Client: Which surface of the target does this nanobody cover?

Consultant: In the model, it lies across a group of strands, an adjoining helix and a short loop of the bacterial UPF0235 protein ENW63_10890. Structures and shifts in binding alike are computed here, and none has been checked by experiment.

Client: Here is the target: MDLKQLRRELAEKGHLYLRVKVTASSGRSEIVGNLADGTLKIRLRSAPERGRANAELCELMAEALGVSPKQVEILRGAHAPLKTVLVRS

And here is the starting nanobody: QVQLQESGGGLVQAGGSLRLSCAASGSISDDAVVGWYRQAPGKQRELVAAIAGTDGKYYANSVKGRFTISRDNAANTVYLQMNSLKPEDTAVYYCNVRPVNPLRGGYDYWGQGTQVTVSS

Structure prediction before any mutation:
């Protein structure tokens, strides 16, 4: 997983659409890697209930990409482990 | 490659409505995101609305509640319904198609744009 490349693309294009696969109720909050198709694998501490895990996801993505959590939005899959996320610069 | 053509722009009085269409020359993948952008003279191009699949929608705060994006996969067309138009909405509106995860074989297709002019 190449966070520097993602940050560069975000700066160049103004926003990114990312597919993420979340494992909730984990012992840690981190981006663990990616699948062959580019889907980011993510572990979150929060339970999968609406709002808690999704808020943690936005915080983690914002930290990783150098933006604020308000600049991260879940477009699809709010209630599923596989999500489509918009990140705006 | 997919070609995009916007239509439906024009001159309208404040408070009026327009419906923009973005017609694609072929199927748009289910994992592509279609966005509507606008650029007023002297300003940066801004993302106004986006749709992932048929139901994953984003709206900029400046248009939320007034604009509605929708997608008709059978027609390979995405629409932007613009209601309660304001002079500040005056811009060239562009349709864009990007993949989810652009670093994995990304494409970035743009239409030619359609002018929307809102008079007071």
């Amino acid at each position: 997983m190449d966070l520097k490349q993602l940050r560069r693309e975000l700066a160049e294009k103004g926003h990114l659409y990312l597919r993420v696969k979340v494992t909730a109720s984990s012992g840690r909050s981190e981006i663990v890697g990616n699948l062959a198709d580019g889907t980011l694998k993510i572990r979150l501490r929060s339970a999968p209930e609406r709002g808690r895990a999704n808020a943690e996801l936005c915080e983690l993505m914002a930290e990783a990409l150098g933006v604020s959590p308000k600049q991260v939005e879940i477009l699809r899959g709010a209630h599923a482990p596989l999500k489509t996320v918009l990140v705006r610069s | 490659q997919v070609q995009l053509q916007e239509s439906g722009g024009g001159l309208v009085q404040a408070g009026g409505s327009l419906r923009l269409s973005c017609a694609a020359s072929g199927s748009i993948s289910d994992d592509a995101v279609v966005g509507w952008y606008r650029q007023a003279p002297g300003k940066q191009r801004e993302l106004v609305a986006a749709i992932a699949g048929t139901d994953g929608k984003y709206y900029a705060n400046s248009v939320k509640g007034r604009f509605t994006i929708s997608r008709d996969n059978a027609a390979n067309t995405v629409y932007l319904q613009m209601n309660s138009l304001k002079p500040e909405d005056t811009a060239v509106y562009y349709c864009n198609v990007r993949p989810v995860n652009p670093l994995r074989g990304g494409y970035d297709y743009w239409g030619q744009g359609t002018q929307v002019t809102v008079s007071s």

Consultant: Numbering runs sequentially along each chain, without an antibody scheme. Every mutation is in the binder, and the partners we list for it are target residues. Each variant is compared with the incumbent, the best design so far.

Client: Take asparagine 101 to serine and aspartate 108 to threonine, in CDR3. Asn101 hydrogen-bonds to the backbone of target Tyr17 and Arg19 and touches Gly38; Asp108 forms a salt bridge with Lys13.

Consultant: Predicted affinity is essentially unchanged, so the incumbent stays. Ser101 only grazes the target and Thr108 loses the bridge. New contacts elsewhere, including binder Pro102 against target Leu18, may compensate.

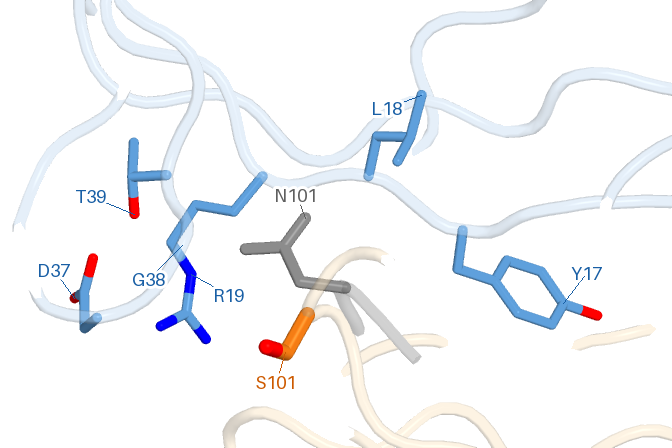
Asparagine 101 to serine near target Tyr17, Arg19 and Gly38, with the old side chain gray, the new orange and target residues blue. Dashes in these pictures mark polar contacts in a single prediction; some don't hold up in repeat predictions, and the text doesn't count them.

Client: What about glycine 53 to arginine, glycine 56 to asparagine and tyrosine 58 to histidine, in CDR2? Both glycines skim target Arg76, while Tyr58 rests on Glu73, Leu86 and Arg88.

Consultant: Predicted binding is far weaker. No reliable placement emerges, so the cause is uncertain, though an arginine beside target Arg76 could be repelled.

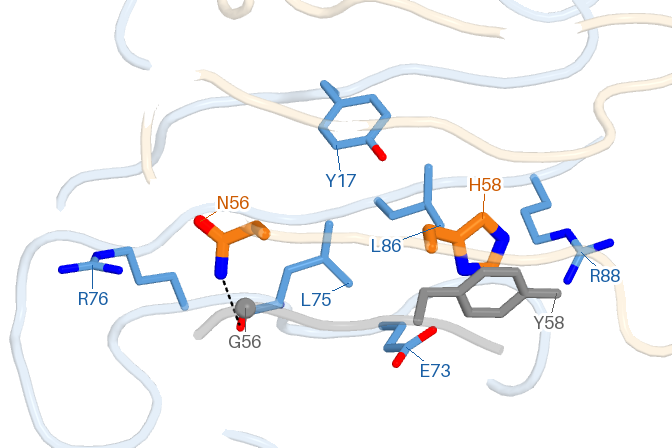
Tyrosine 58 to histidine and glycine 56 to asparagine, near target Glu73, Arg76 and Leu86.

Client: And proline 99 to valine, asparagine 101 to aspartate and leucine 103 to isoleucine? Pro99 brushes target Tyr17, Asn101 has its backbone hydrogen bonds, and Leu103 meets Gln5 and Leu6 on the helix.

Consultant: Predicted affinity falls sharply. Val99 has no lasting partner, Asp101 loses those bonds, and Ile103 moves to target Asn34. CDR3 seems to shift, perhaps partly because Asp101 brings negative charge near target Asp37.

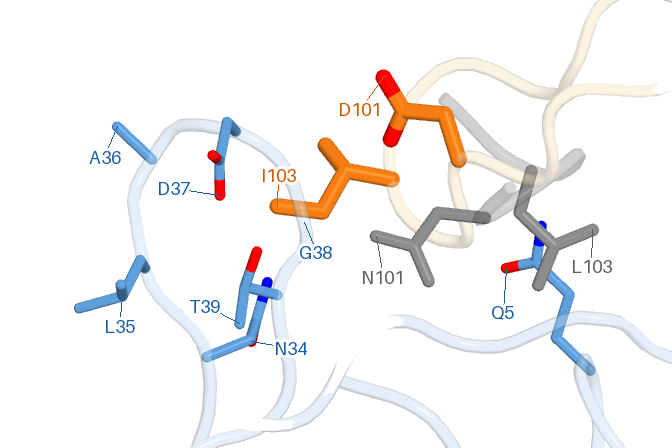
Asparagine 101 to aspartate and leucine 103 to isoleucine, near target Gln5, Asn34 and Asp37.

Client: Consider valine 100 to leucine and arginine 104 to threonine. Val100 sits against target Tyr17, Leu18, Arg19 and Thr84; Arg104 lies along Asp37 and Gly38.

Consultant: This brings a large fall in predicted affinity. Leu100 loses target Leu18, Thr104 loses Gly38, and binder Arg98 gives up its hydrogen bond to the target His15 backbone. Leucine branches farther out than valine and may fit the strand less well, but either mutation could be responsible.

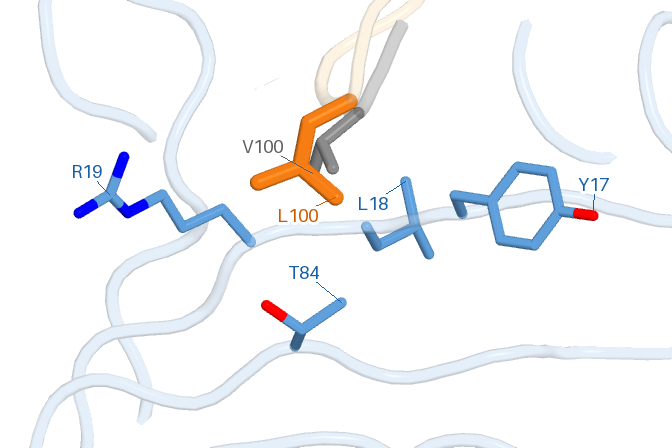
Valine 100 to leucine, near target Tyr17, Leu18, Arg19 and Thr84.

Client: How about alanine 52 to tryptophan, valine 100 to glutamine and arginine 104 to histidine? Ala52 touches target Leu75 and Arg76; the others meet the Tyr17 strand and the Asp37 loop, respectively.

Consultant: Binding is predicted to be much weaker. The modelled complex is too uncertain to read, though added bulk at 52 and polarity at 100 are plausible costs.

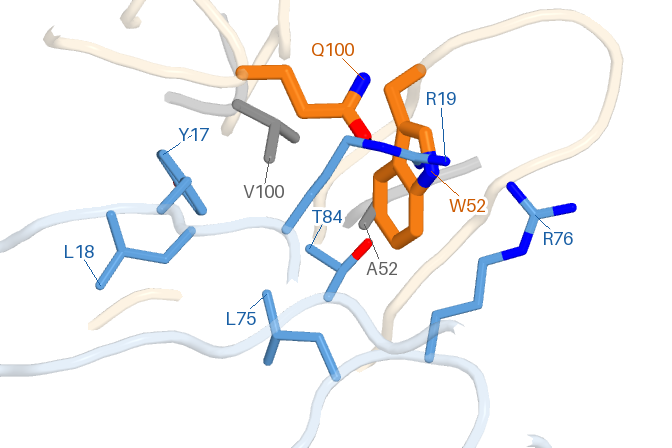
Valine 100 to glutamine and alanine 52 to tryptophan, near target Tyr17, Leu75 and Arg76.

Client: Suppose we change aspartate 55 to serine and leucine 103 to histidine. Asp55 forms a salt bridge with target Arg76, and Leu103 contacts Gln5 and Leu6.

Consultant: Predicted affinity rises, making this the incumbent. Ser55 has no steady partner, His103 keeps target Gln5, and binder Asp108 loses its bridge to Lys13. Histidine may suit the partly polar helix surface, but the contacts don't explain the gain.

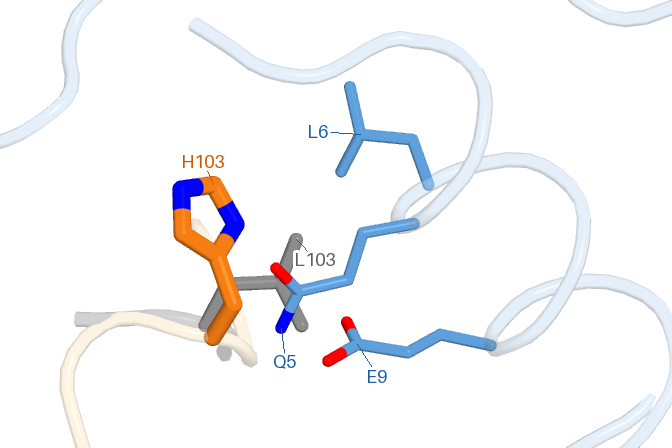
Leucine 103 to histidine, near target Gln5, Leu6 and Glu9.

Client: From there, what of glycine 53 to aspartate, proline 99 to aspartate and proline 102 to histidine? Gly53 and Pro99 lightly touch target Arg76 and Tyr17, respectively, and Pro102 rests on Leu16.

Consultant: Predicted binding is weaker. Asp53 gains a salt bridge with target Arg76, but Asp99 finds no partner and His102 merely grazes Glu9. Losing the Leu16 contact and some loop rigidity may outweigh the bridge.

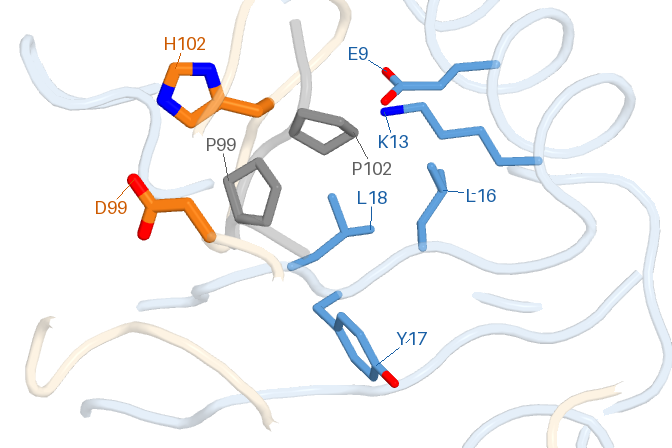
Proline 102 to histidine and proline 99 to aspartate, near target Glu9, Leu16 and Tyr17.

Client: Take tyrosine 58 to aspartate with asparagine 101 to leucine. Tyr58 covers target Glu73, Leu86 and Arg88; Asn101 bonds to the backbone of Tyr17 and Arg19.

Consultant: Predicted affinity falls steeply, and the binder's position becomes uncertain. Aspartate would replace a broad ring with negative charge near target Glu73, and leucine's side chain cannot hydrogen-bond.

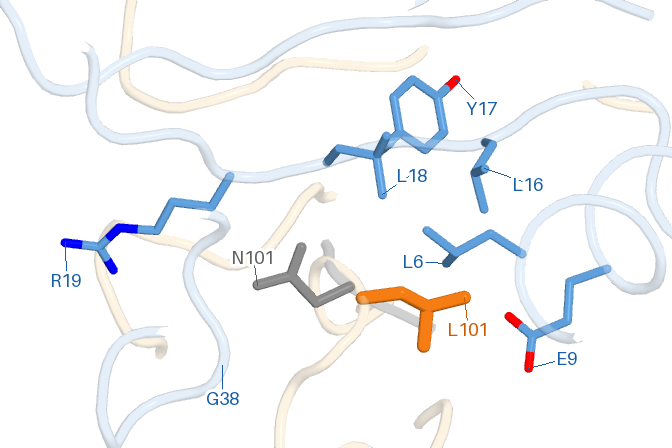
Asparagine 101 to leucine, near target Tyr17, Arg19 and Gly38.

Client: And valine 33 to leucine in CDR1, glycine 56 to arginine and arginine 98 to tyrosine? Val33 touches target Tyr17, and Gly56 skims Leu75 and Arg76. Arg98 lies against Tyr17 and hydrogen-bonds to His15 and the Lys13 backbone.

Consultant: The prediction is for far weaker binding, without a trustworthy arrangement. Tyrosine probably cannot reproduce arginine's hydrogen bonds, and the other larger side chains may crowd the interface.

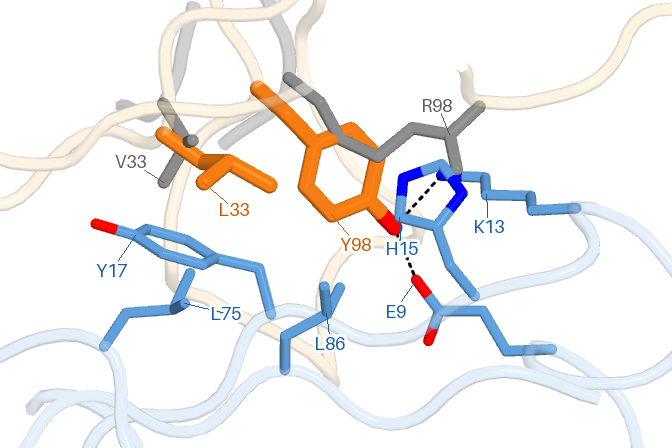
Arginine 98 to tyrosine and valine 33 to leucine, near target Lys13, His15 and Tyr17.

Client: What about alanine 52 to isoleucine, tyrosine 58 to phenylalanine and aspartate 108 to threonine? Ala52 meets target Leu75 and Arg76, Tyr58 covers the Leu86 patch, and Asp108 now has no regular partner.

Consultant: Predicted affinity falls a long way. The model settles on no convincing complex, so the mutations cannot be separated; isoleucine may sit awkwardly where alanine fits.

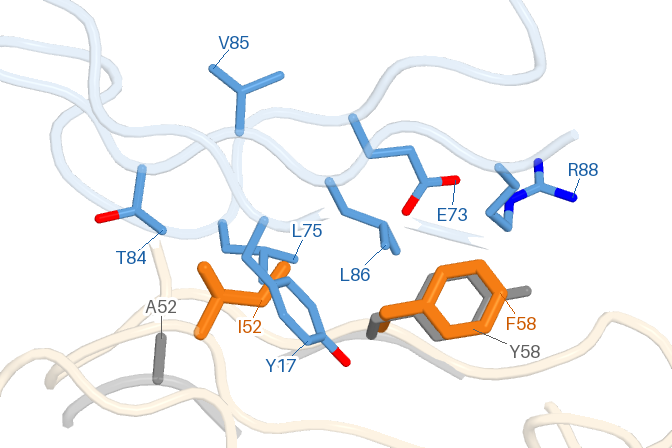
Tyrosine 58 to phenylalanine and alanine 52 to isoleucine near target Leu75 and Leu86, with the variant overlaid on the earlier design's pose.

Client: Consider alanine 50 to leucine with tyrosine 58 to aspartate. Ala50 just reaches target Tyr17, beside the Leu86 patch under Tyr58.

Consultant: Much weaker binding is predicted, with no dependable placement. Both variants carrying Asp58 fare this way, which suggests the ring matters, although Leu50 could also crowd target Tyr17.

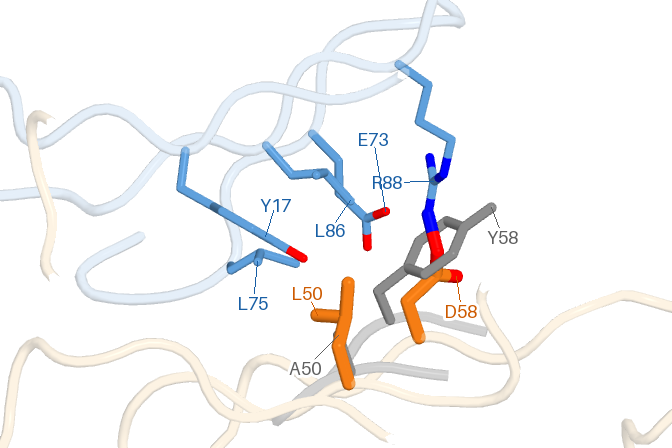
Tyrosine 58 to aspartate and alanine 50 to leucine, near target Tyr17, Glu73 and Leu86.

Client: How about alanine 52 to leucine, tyrosine 58 to phenylalanine and arginine 104 to glycine? The first two touch the target's Leu75 and Leu86 patches, and Arg104 hydrogen-bonds to the Asp37 backbone.

Consultant: Predicted affinity falls. Leu52 additionally reaches target Thr84 and Phe58 keeps tyrosine's partners, but Gly104 lets go, and binder Asn101 loses target Gly38. A looser hold on that target loop may be the cost.

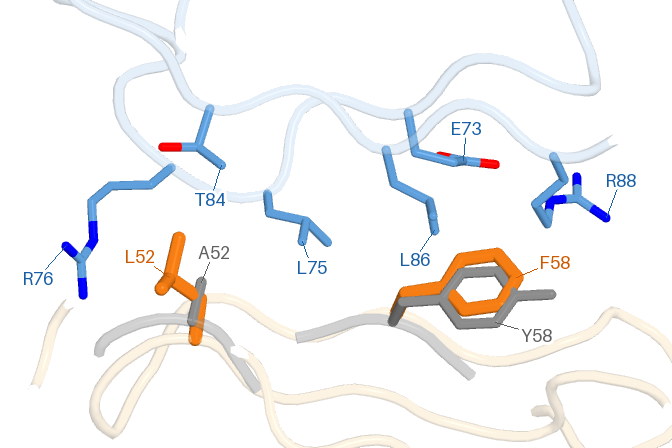
Tyrosine 58 to phenylalanine and alanine 52 to leucine, near target Leu75, Thr84 and Leu86.

Client: Suppose we pair alanine 52 to tryptophan with glycine 53 to aspartate. Ala52 contacts target Leu75 and Arg76, which Gly53 also brushes.

Consultant: Predicted binding is far weaker. Trp52 reaches target Thr84 and Asp53 bridges to Arg76, but binder Tyr37 loses target His15, and Arg98 loses its bond to the Lys13 backbone. The added bulk may lever the binder away from those contacts.

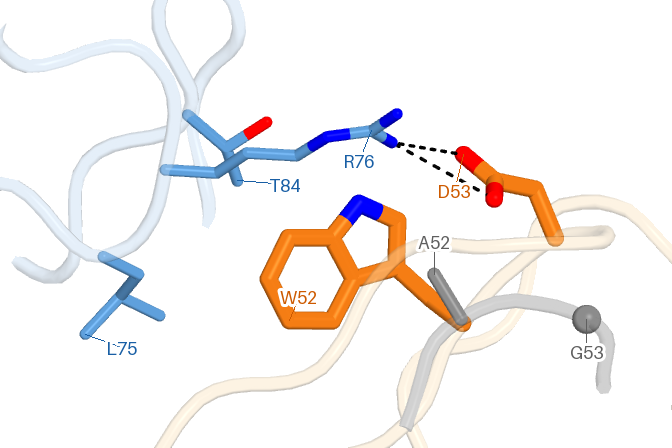
Alanine 52 to tryptophan and glycine 53 to aspartate near target Leu75, Arg76 and Thr84, with the old binder overlaid on the new pose.

Client: And tyrosine 58 to phenylalanine with arginine 98 to glutamate? Tyr58 covers the target's Leu86 patch, while Arg98 bonds to the backbone of Lys13 and His15.

Consultant: Affinity is predicted to fall. Phe58 keeps the same partners. Glu98 forms a salt bridge with target Lys13 and still bonds to His15, but loses the backbone bonds. Those may be worth more than an exposed charge pair, though tyrosine's missing hydroxyl could contribute.

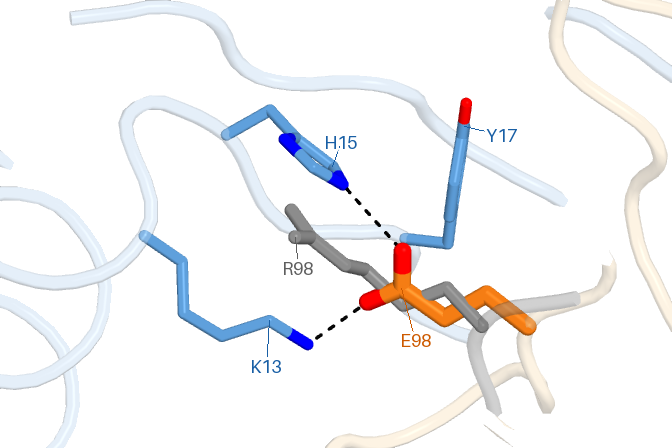
Arginine 98 to glutamate, near target Lys13, His15 and Tyr17.

Client: Take glycine 53 to alanine and glycine 56 to aspartate. Both lie lightly against target Arg76, and Gly56 also skims Leu75.

Consultant: There is a steep fall in predicted affinity, and no credible binding position. Glycine allows backbone angles that other residues resist, and CDR2 may depend on that freedom.

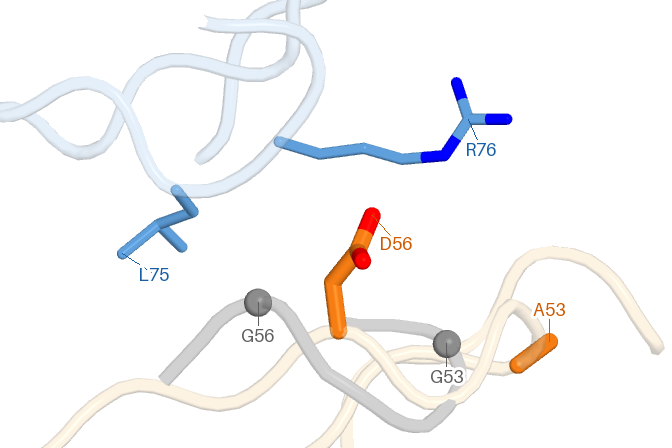
Glycine 56 to aspartate and glycine 53 to alanine, near target Leu75 and Arg76.

Client: What of aspartate 31 to tryptophan, glycine 56 to alanine and tyrosine 58 to tryptophan? Asp31 forms a salt bridge with target Arg19, Gly56 skims Leu75 and Arg76, and Tyr58 covers Glu73, Leu86 and Arg88.

Consultant: Predicted binding is much weaker. Trp31 touches target Arg19 without the charge pairing, Ala56 meets Arg76, and Trp58 adds a hydrogen bond to Glu73. Losing the bridge or the glycine may outweigh that bond.

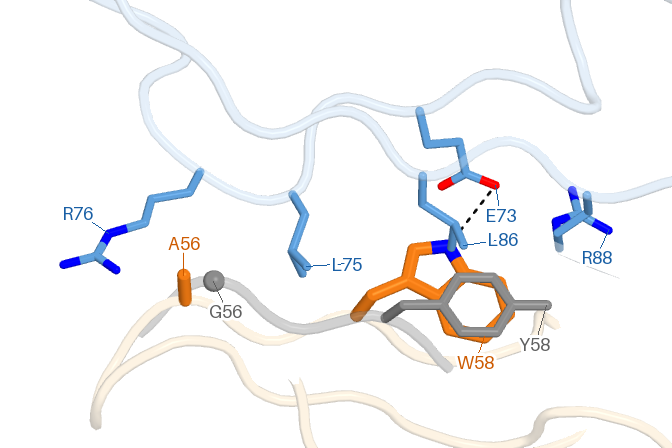
Tyrosine 58 to tryptophan and glycine 56 to alanine, near target Glu73, Arg76 and Leu86.

Client: Consider tyrosine 58 to tryptophan, valine 100 to isoleucine and proline 102 to valine. Tyr58 covers the target's Leu86 patch, Val100 spans Tyr17 to Arg19, and Pro102 touches Leu16.

Consultant: Predicted binding is stronger, and this becomes the incumbent. Trp58 keeps tyrosine's partners and hydrogen-bonds to target Glu73, Ile100 also reaches Thr84, and Val102 meets Lys13. Isoleucine keeps valine's branching near the backbone while filling more space, which may help, but no single mutation can take the credit.

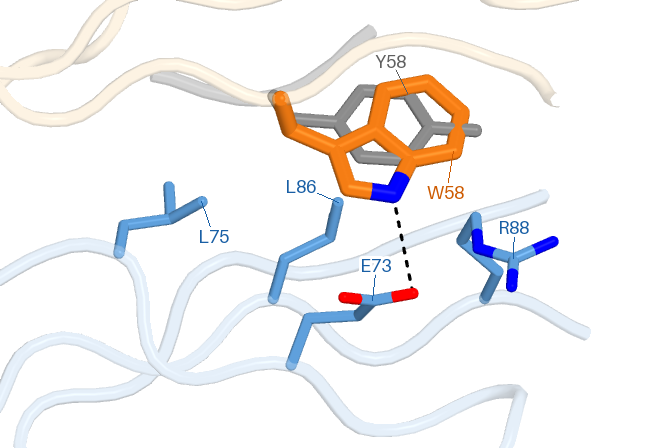
Tyrosine 58 to tryptophan, near target Glu73, Leu75, Leu86 and Arg88.

Client: How about alanine 52 to glutamate, serine 55 to aspartate and valine 102 to isoleucine? Ala52 touches target Leu75 and Arg76, Ser55 has no steady partner, and Val102 rests on Lys13.

Consultant: Predicted affinity rises, and the mutations are kept. Glu52 retains alanine's contacts, forms salt bridges with target Arg19 and Arg76, and hydrogen-bonds to Thr84. Asp55 restores its bridge to Arg76, while Ile102 stays on Lys13. Matching those arginines' charge probably helps, though the mutations act together.

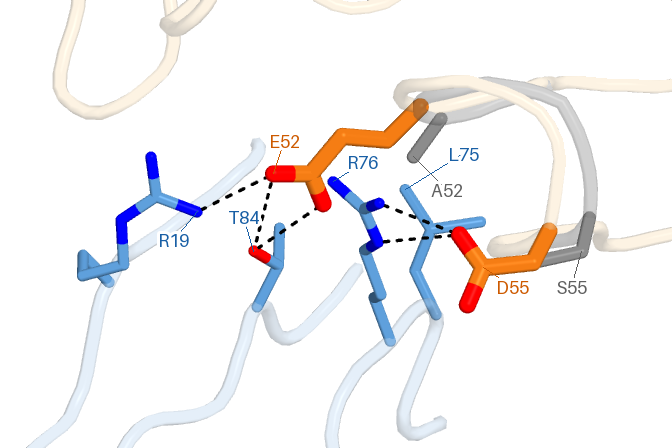
Alanine 52 to glutamate and serine 55 to aspartate, near target Arg19, Arg76 and Thr84.

Client: Which design is best overall?

Consultant: That last variant, with a confidently modelled interface and far stronger predicted binding than the start. It differs by Glu52, Trp58, Ile100, Ile102 and His103, with position 55 back to aspartate.

Its sequence is: QVQLQESGGGLVQAGGSLRLSCAASGSISDDAVVGWYRQAPGKQRELVAAIEGTDGKWYANSVKGRFTISRDNAANTVYLQMNSLKPEDTAVYYCNVRPINIHRGGYDYWGQGTQVTVSS

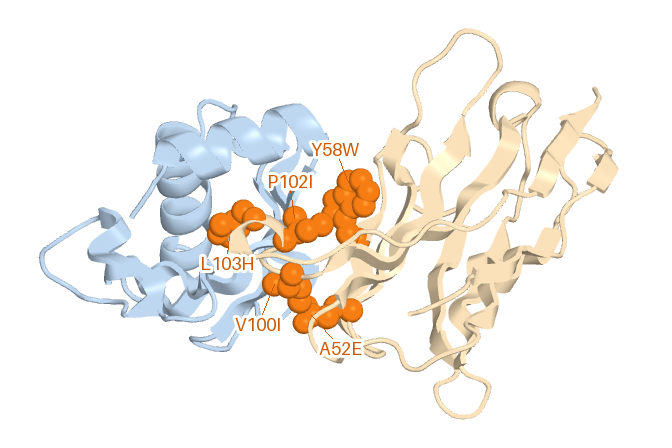
The final complex, with the target pale blue, the binder pale orange and side chains that differ from the start as orange spheres.

Client: So what does this target want from a binder?

Consultant: The predictions favor acidic side chains at binder positions 31, 52 and 55, facing target Arg19 and Arg76. They favor a large aromatic at 58 over target Leu86, preferably one that hydrogen-bonds to Glu73. Binder Val33, Ala50 and Ile100 give target Tyr17 compact hydrophobic neighbors, while framework Tyr37 and Leu47 cover His15.

In CDR3, they favor Arg98, Asn101 and Arg104 for hydrogen bonds to the target backbone, with aliphatic Ile102 and polar His103 against the helix.

They disfavor replacing binder Gly53 or Gly56, large hydrophobic residues at 52, aspartate at 58, and leucine or glutamine at 100. Since mutations always come in groups, these preferences are inferences, and a new salt bridge seems to help only when the surrounding fit survives.